Side-chain changes in a minibinder designed against a mycobacterial glyoxalase

The target was a glyoxalase from Mycobacteriaceae, represented by a sequence that may be one domain of the protein. Its site combined a stretch of β-strands with neighboring loops, and the binder was a helical miniprotein of 75 residues.

Target sequence: MSVVRVNFLPEFHFGDDAVLLTVDGDGLKTFMSALEQAMRTDSSQLLHDGVEHQFHIEPGTASAELSPGRVVWRLDAAKAAEIADDLAALSAPRDGGKTAGHFYVDMTTPADTLVISRDEYTDITYPWVSPPQTL

Starting binder sequence: SSVREEIEERYRELLSTEEGRRFIEELARNYGESVEEIRRLLREVFEEAKREGEPVYSDLDIDTSVRAFVKKKRQ

Structure prediction before any mutation:
């Protein structure tokens, strides 16, 4: 199964709160395709691994609101284009065949930062889903 | 086996490999700091990660931590 995961991370790595979008190569293509469809038709949706992503292109918005089994992306045209450009850059060939990478995107809700990350967290569910080490 | 041991190994790797050197130079460019200052911040980041038990496996972990410390430095 390809990877498309969205998590709210309070105080991510000693910083501010963030929303983290985690993708692998196939998940990147799937997410990007849905985002690009929304840019053409003002909305789209993607069901991936039991999570529904709804995309709405709306003036003056930049949010990724999370609820159980659902992420609602409300993005103005400029923000959607910025994210699409970042995804395209992550999909492009890079030095030594490196596929891992990330971008930071300014957002408003629920956090001021969206982190788009490819192939950096796909096999790791820590720290936000692993239980603390207590032994 | 421990998070602390993994953090120490990542730090050694970052400082001892050509890939690590290039990454440090990229951080310096991205945040407008000297390489020496990035090395100093990385030492602080990895010491704090060990204290908190915060894993720093990926380039994202390191980049985000440096970003946060640069922001604090400039406040």
């Amino acid at each position: 199964m390809s990877v498309v995961r969205v998590n709210f991370l309070p105080e991510f790595h000693f910083g501010d709160d963030a929303v983290l979008l985690t993708v692998d190569g196939d998940g990147l293509k799937t997410f990007m395709s849905a985002l690009e469809q929304a840019m053409r038709t003002d909305s789209s949706q993607l069901l991936h691994d039991g999570v529904e992503h709804q995309f709405h292109i709306e003036p003056g918005t930049a949010s990724a609101e999370l609820s159980p089994g659902r992420v609602v992306w409300r993005l103005d045209a400029a923000k959607a284009a910025e994210i699409a450009d970042d995804l395209a850059a992550l999909s492009a060939p890079r030095d030594g065949g490196k596929t891992a990478g990330h971008f930071y995107v300014d957002m408003t809700t629920p956090a001021d930062t969206l982190v788009i990350s490819r192939d950096e967290y796909t096999d790791i569910t820590y720290p936000w889903v692993s239980p603390p080490q207590t032994l | 086996s421990s998070v602390r041991e993994e953090i120490e190994e990542r730090y050694r790797e970052l400082l001892s490999t050509e890939e690590g050197r290039r990454f440090i130079e990229e951080l310096a460019r991205n945040y407008g700091e000297s390489v020496e200052e990035i090395r100093r911040l990385l030492r602080e980041v990895f010491e704090e990660a060990k204290r908190e038990g915060e894993p720093v496996y990926s380039d994202l972990d390191i980049d985000t931590s440096v970003r946060a410390f640069v922001k604090k430095k400039r406040q």

The target's strands supplied H102, Y104 and V115, and its loops supplied F12, H13, F14, D16, K98, E120, Y121 and I124, among others. The starting binder met this surface with helix 3, helix 4 and the loop between them. Each step altered the current lead, meaning the best design up to that point. All structures and outcomes were computed, with each verdict resting on a predicted interface and not on an experiment.

1. The binder changes Y57A and L60Y together gave a large predicted loss. Y57, in the loop before helix 4, had rested against target I124, while L60, early in that helix, had been nestled among target F12, H102, Y104, V115, E120 and Y121. The variant could not be placed reliably on the target. Removing the loop's aromatic ring, crowding the leucine's pocket with a tyrosine, or both could have been responsible.

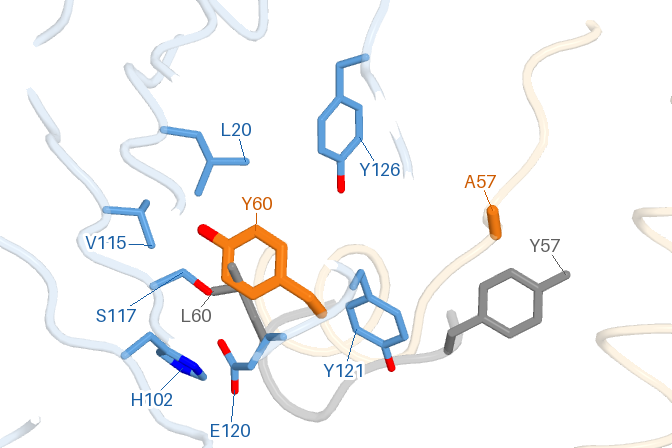
Binder changes L60Y and Y57A, with old side chains in gray, new ones in orange and target residues, including H102, V115, Y121 and Y126, in blue. Each close-up shows one of several predicted models, with close polar atoms joined by dashes; the text counts only contacts that most of the models share.

2. Pairing E54Q in the binder's loop with F69M in helix 4 left predicted binding about the same. Q54 gave up the glutamate's hydrogen bond to target H13 and its packing against H13 and F14, and M69 only grazed target F14, where the phenylalanine had packed. Binder K72 gained a hydrogen bond to the backbone of target F14, which may have offset these losses. Neither change was kept.

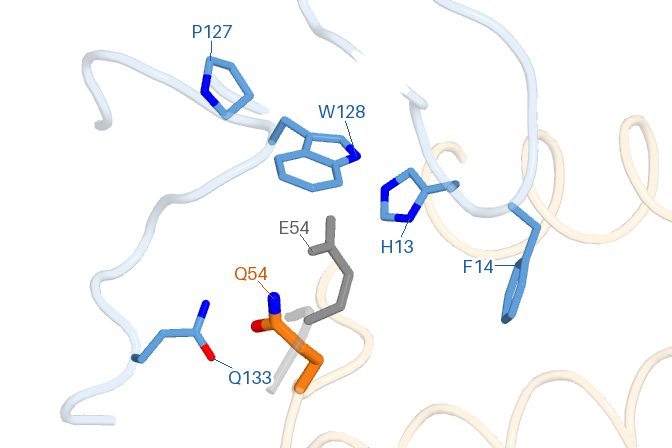
The E54Q change, with target H13, F14, P127 and W128.

3. With D63Y and R67M, both in binder helix 4, the modelled interface deteriorated sharply. D63 had lain against target H102 and Y104 and hydrogen-bonded to the tyrosine, on which R67 had also leaned. No dependable arrangement of the complex emerged afterward. This patch of strand may suit polar partners better than bulky, greasier ones, although the two changes were not separated.

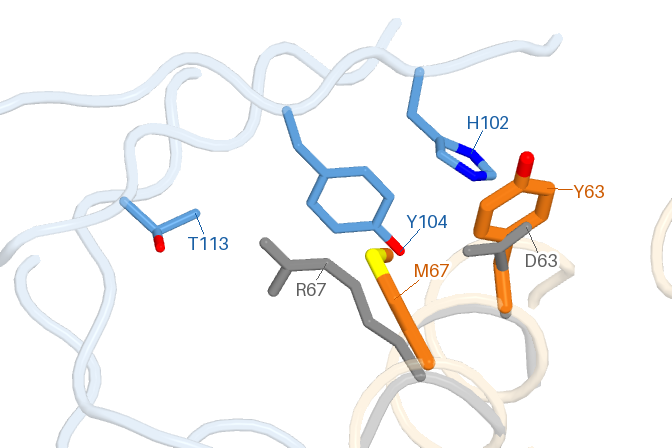
D63Y and R67M laid onto the earlier design's pose, with target H102, Y104 and T113.

4. L60D alone was predicted to diminish binding greatly. The binder's leucine had occupied a largely hydrophobic pocket lined by target F12, Y104, V115 and Y121, and with aspartate there the binder had no well-defined position. The likely reason was the cost of burying a short, charged side chain, perhaps compounded by repulsion from target E120.

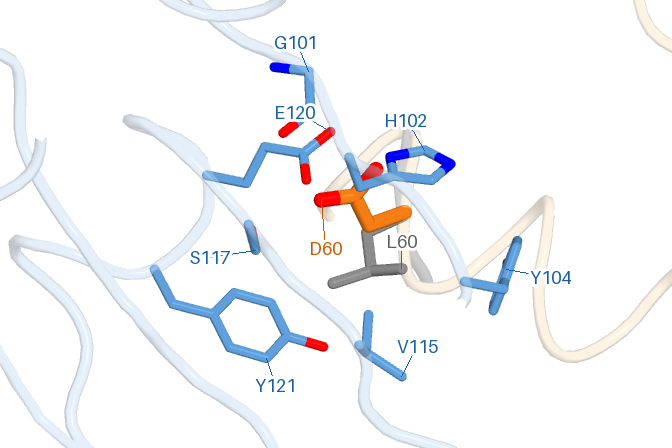
L60D superimposed on the earlier design's pose, among target H102, Y104, V115, E120 and Y121.

5. Y31F, in binder helix 2, was computed to be neutral and was not adopted. The tyrosine had only brushed target Y104, and the phenylalanine made no consistent contact. The hydroxyl at this peripheral position therefore appeared to contribute little.

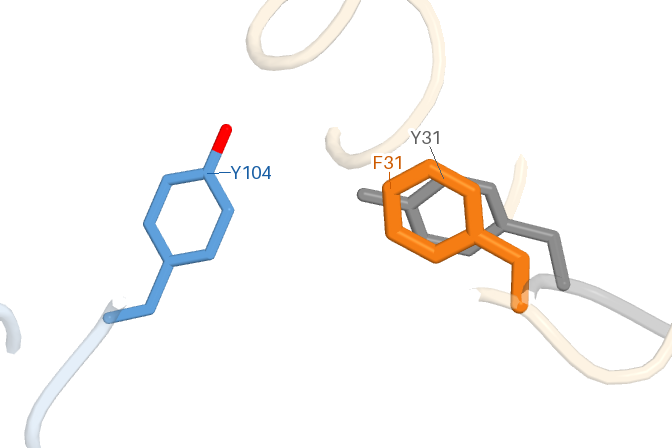
The Y31F change, shown with target Y104.

6. Predicted affinity was essentially unchanged by D61A in binder helix 4, and the starting design remained the current lead. The aspartate had hydrogen-bonded to and rested against target H13 and Y121, whereas alanine kept only the packing with H13. Binder V56 now reached target F14, and binder S65 traded its contact with that ring for a hydrogen bond to the backbone of target H13. These adjustments may have compensated for the missing carboxylate.

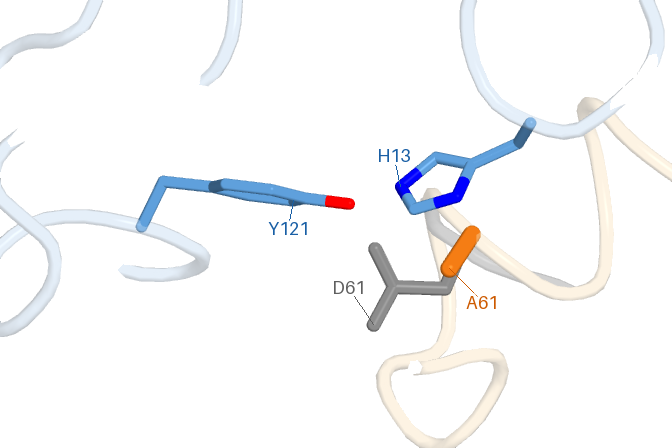
The D61A change, with target H13 and Y121.

7. S58R, in the loop just before binder helix 4, produced a large predicted loss. The serine had made only glancing contact with target E120 and Y121. Although an arginine might have been expected to pair with that glutamate, the variant had no trustworthy placement, suggesting too little room for a long side chain.

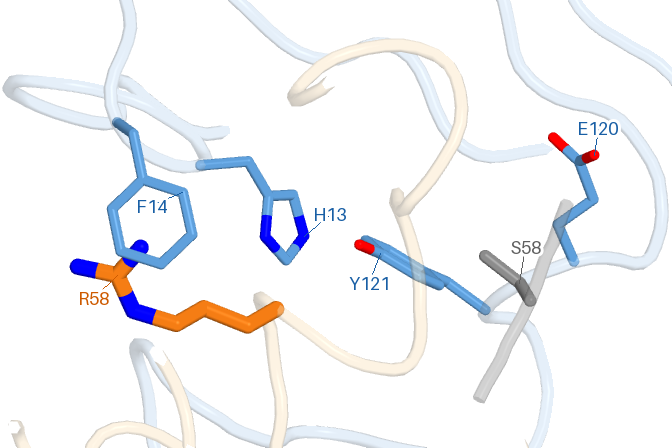
S58R laid onto the earlier design's pose, with target H13, F14, E120 and Y121.

8. The combination of V45R in binder helix 3 and D61N in helix 4 was computed to be strongly unfavorable. V45 had sat at the fringe of target F14, D61 had hydrogen-bonded to target H13 and Y121, and the new complex was too uncertain to interpret. The tolerance of alanine at position 61 cast some suspicion on the bulky, charged R45, but an effect of the asparagine could not be excluded.

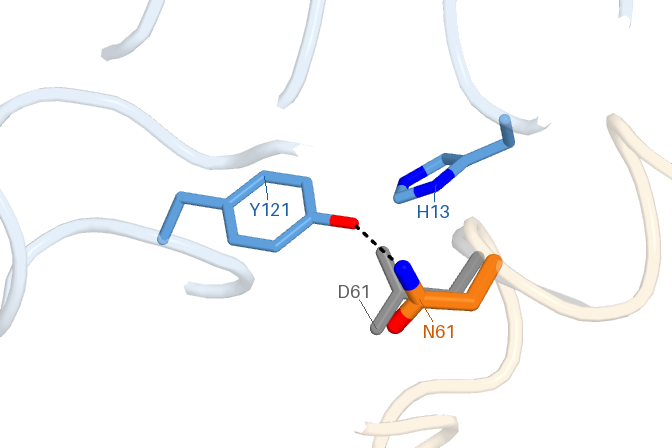
The D61N change, with target H13 and Y121.

9. A49F, in binder helix 3, produced a predicted gain. Alanine had scarcely reached target F14, whereas phenylalanine packed against it. The larger ring probably filled out the hydrophobic surroundings that helices 3 and 4 offered this target loop residue. The variant became the current lead.

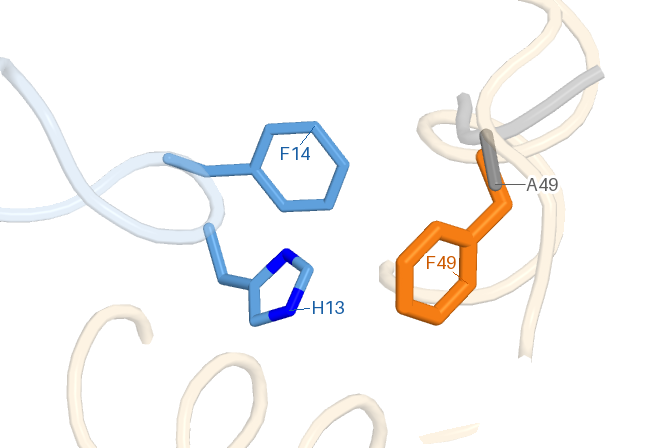
The A49F change, with target H13 and F14.

10. T17S made no appreciable difference to predicted binding and was not retained. Neither threonine nor serine at this binder loop position held a lasting contact with the target, consistent with a conservative change outside the interface.

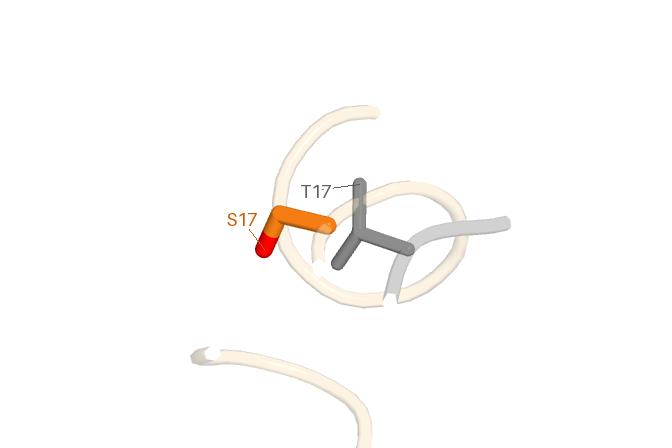
The T17S change, with no target residue near enough to be drawn.

11. The modelled interface was about as good after K72M, late in binder helix 4, and the current lead stood. In that lead the lysine had donated a hydrogen bond to the backbone of target F14, while methionine made no persistent contact. The bond seemed dispensable, as is common for polar contacts that compete with water.

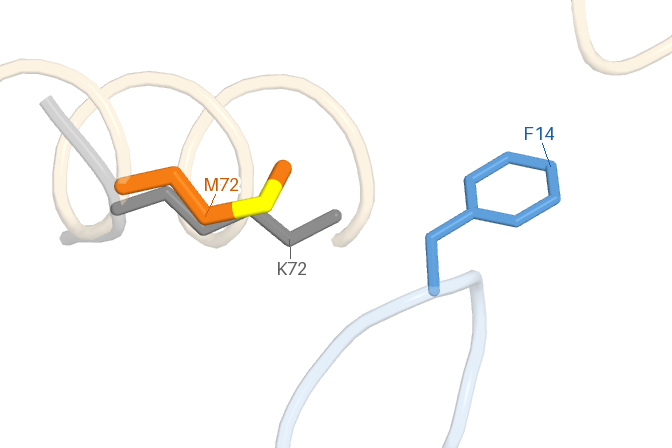
The K72M change, shown with target F14.

12. T64Q, in the middle of binder helix 4, was predicted to boost binding. Both residues lay against target F12 and H13 and had a backbone hydrogen bond to target Y104. Glutamine lost the threonine's side-chain hydrogen bond to that tyrosine but formed one to the backbone of target F12. Its longer reach plausibly let the amide fasten the helix to the target's loop. The change was carried forward alongside A49F.

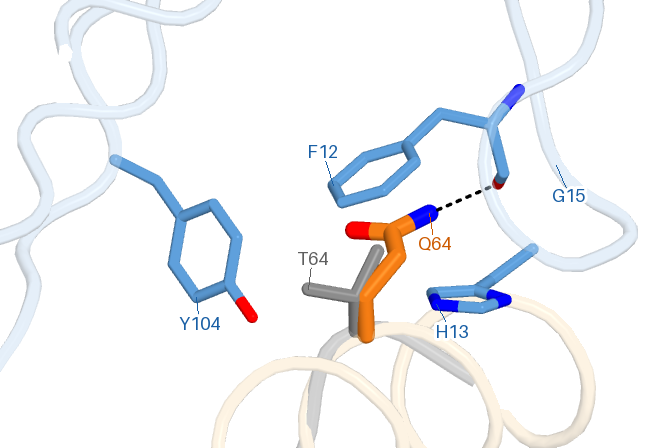
The T64Q change, with target F12, H13, G15 and Y104.

13. Predicted affinity was lower with E48D in binder helix 3. The shorter acid still contacted target F14, as glutamate had, but binder S65 and F69 lost their contacts with that ring. Binder E52 gained packing there and binder D63 gained a hydrogen bond to target H102, evidently without making up the difference. Since the charge was unchanged, a poorer fit around target F14 was a plausible cause, as was aspartate's weaker preference for helices.

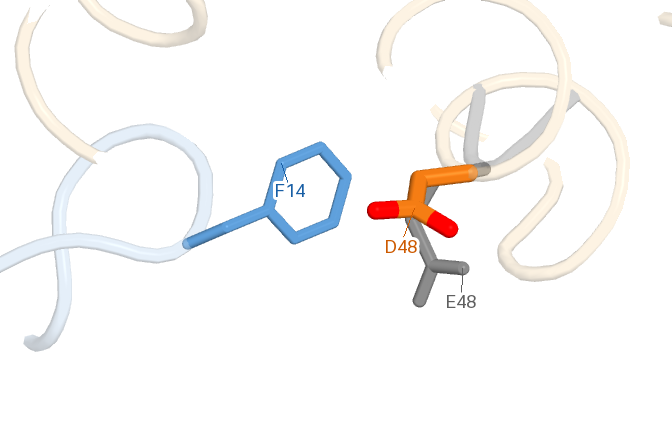
The E48D change, shown with target F14.

14. Y31F in binder helix 2, this time with R67K in helix 4, led to a large predicted loss. F31 again lacked the tyrosine's faint contact with target Y104, and K67 lay against Y104 as arginine had, so the contacts did not explain the result. The neutral outcome of Y31F in step 5 pointed toward R67K or the combination, but that step had used an earlier lead and R67K was never tried alone.

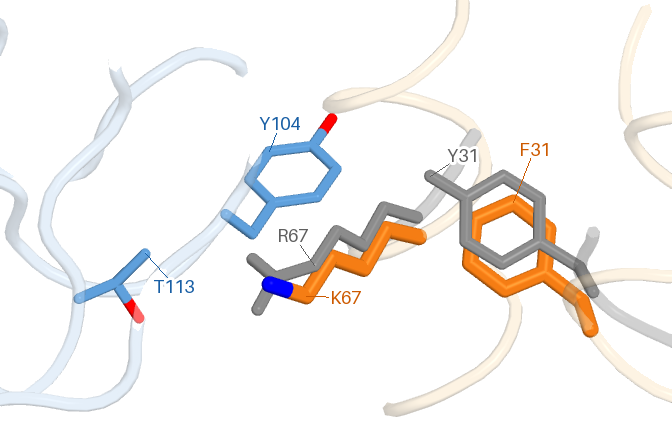
R67K and Y31F, with target Y104 and T113.

15. When E52R in binder helix 3 was combined with S58A in the following loop, the modelled interface improved. R52 settled against target F14, which the glutamate had only skimmed in the current lead, and A58 contacted target Y121 in addition to the serine's partner, E120. Binder L60 gained a backbone hydrogen bond to target E120, and binder D63 a hydrogen bond to target H102. Meanwhile, binder E54 lost its hydrogen bond and packing with target H13, and binder Y57 left target Y126. Arginine's ability to lie along an aromatic ring and a closer seating of the small alanine could each have helped. Both changes entered the current lead, with their separate contributions unknown.

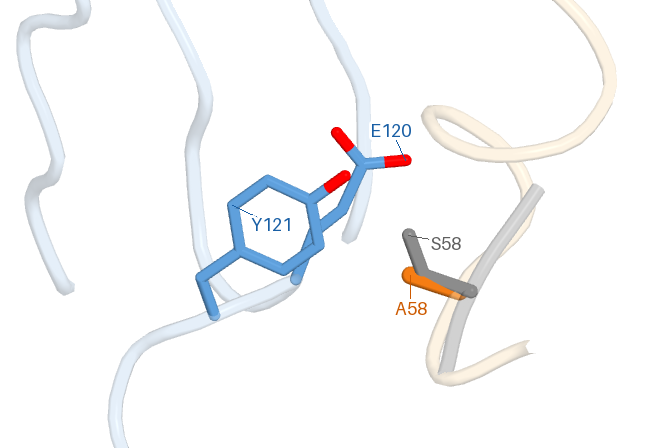
The S58A change, with target E120 and Y121.

16. E54A in the binder's loop, together with F69Y in helix 4, was predicted to diminish binding severely. Alanine lost the glutamate's marginal contacts with target H13 and F14, while Y69 kept the phenylalanine's contact with F14. The binder shifted, however, separating its Y57 from target I124 and its L60 from target Y121, and breaking the hydrogen bond from its D63 to target H102. An added hydroxyl in the cluster around target F14, or an altered loop, may have caused the movement.

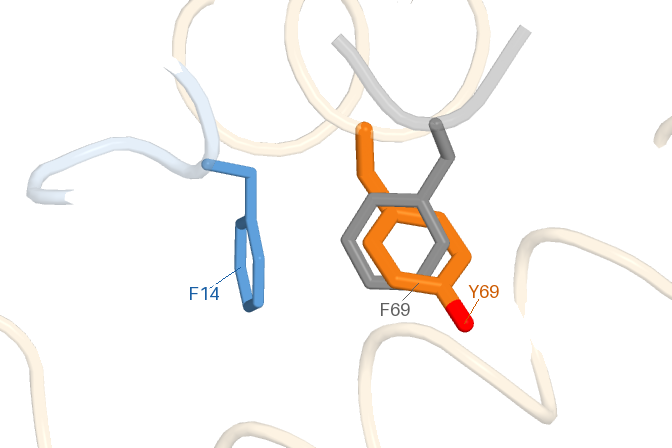
F69Y with target F14, the old binder laid onto the new pose.

17. For D61L in binder helix 4, predicted affinity was far lower. The aspartate's hydrogen bonds and packing with target H13 and Y121 disappeared, and leucine found no stable partner. The binder moved, and its F49, L60 and Q64 lost contact with target F14, Y104 and H13, respectively. Because alanine had been tolerated here in the starting design, the leucine's branched, nonpolar bulk was a likelier cause than the missing hydrogen bonds alone.

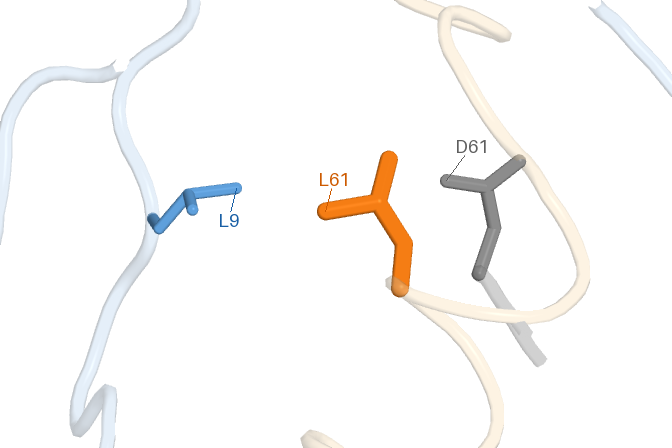
D61L with target L9, the old binder superimposed on the new pose.

18. P55E, in the loop between binder helices 3 and 4, was computed to be highly unfavorable. The proline had no sustained target contact in the current lead, yet the variant could not be positioned with any certainty. Direct contacts thus offered no explanation. Proline's rigidity may have held the loop in a shape that presented binder Y57 and A58 to the target.

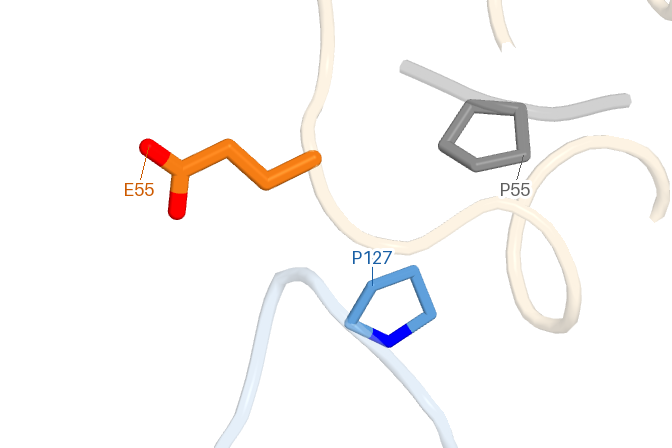
P55E laid onto the earlier design's pose, with target P127.

19. Q64V, in binder helix 4, resulted in a predicted loss. Valine preserved the packing with target F12 and H13 and the backbone hydrogen bond to target Y104, and it added packing against that tyrosine. It could not reproduce the glutamine's hydrogen bond to the backbone of target F12, and binder A68 also lost contact with target F14. Together with step 12, this suggested that a long polar side chain suited the position better than a short, β-branched one.

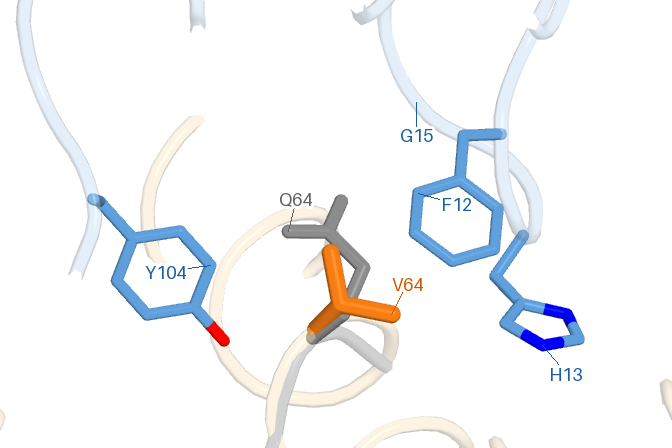
The Q64V change, with target F12, H13, G15 and Y104.

The best design overall was the one from step 15, carrying A49F, E52R, S58A and T64Q. Its interface was modelled with confidence, and its predicted binding was far better than that of the starting design.

Final binder sequence: SSVREEIEERYRELLSTEEGRRFIEELARNYGESVEEIRRLLREVFEEFKRRGEPVYADLDIDQSVRAFVKKKRQ

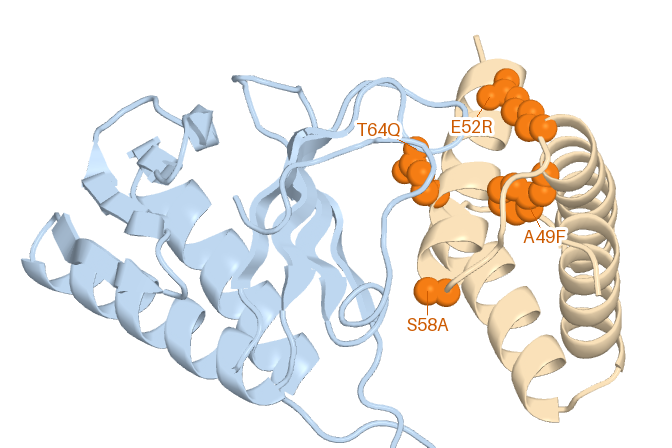
The whole final complex, with the target in pale blue, the binder in pale orange and the side chains that differ from the start as orange spheres.

Against this target, the predictions favored an interface carried by binder helix 4, with leucine at position 60 in the pocket formed by target F12, H102, Y104, V115 and Y121. Polar residues surrounded it: binder Q64 reached the backbone of target F12, binder D63 and R67 met target Y104, and binder D61 hydrogen-bonded to target H13 and Y121, although alanine was tolerated there in the starting design. Binder D59 and K71 formed salt bridges with target K98 and D16, respectively, but their importance was not tested.

The predictions also favored enclosing target F14, with an aromatic ring at binder position 49 and glutamate in preference to aspartate at 48, alongside binder F69. Arginine at 52 and alanine at 58 were favored as a pair, and the best design's loop kept proline at 55 and a tyrosine at 57 that lay against target Y121, I124, P127 and W128. The binder changes to avoid, as computed, were an acid at 60 or 55, a long side chain such as arginine at 58, a bulky hydrophobic one at 61 and a short, β-branched one at 64. Replacing binder V45, Y57, D63 or R67, or placing tyrosine at 69, also warranted caution, though those predicted losses came only from paired changes.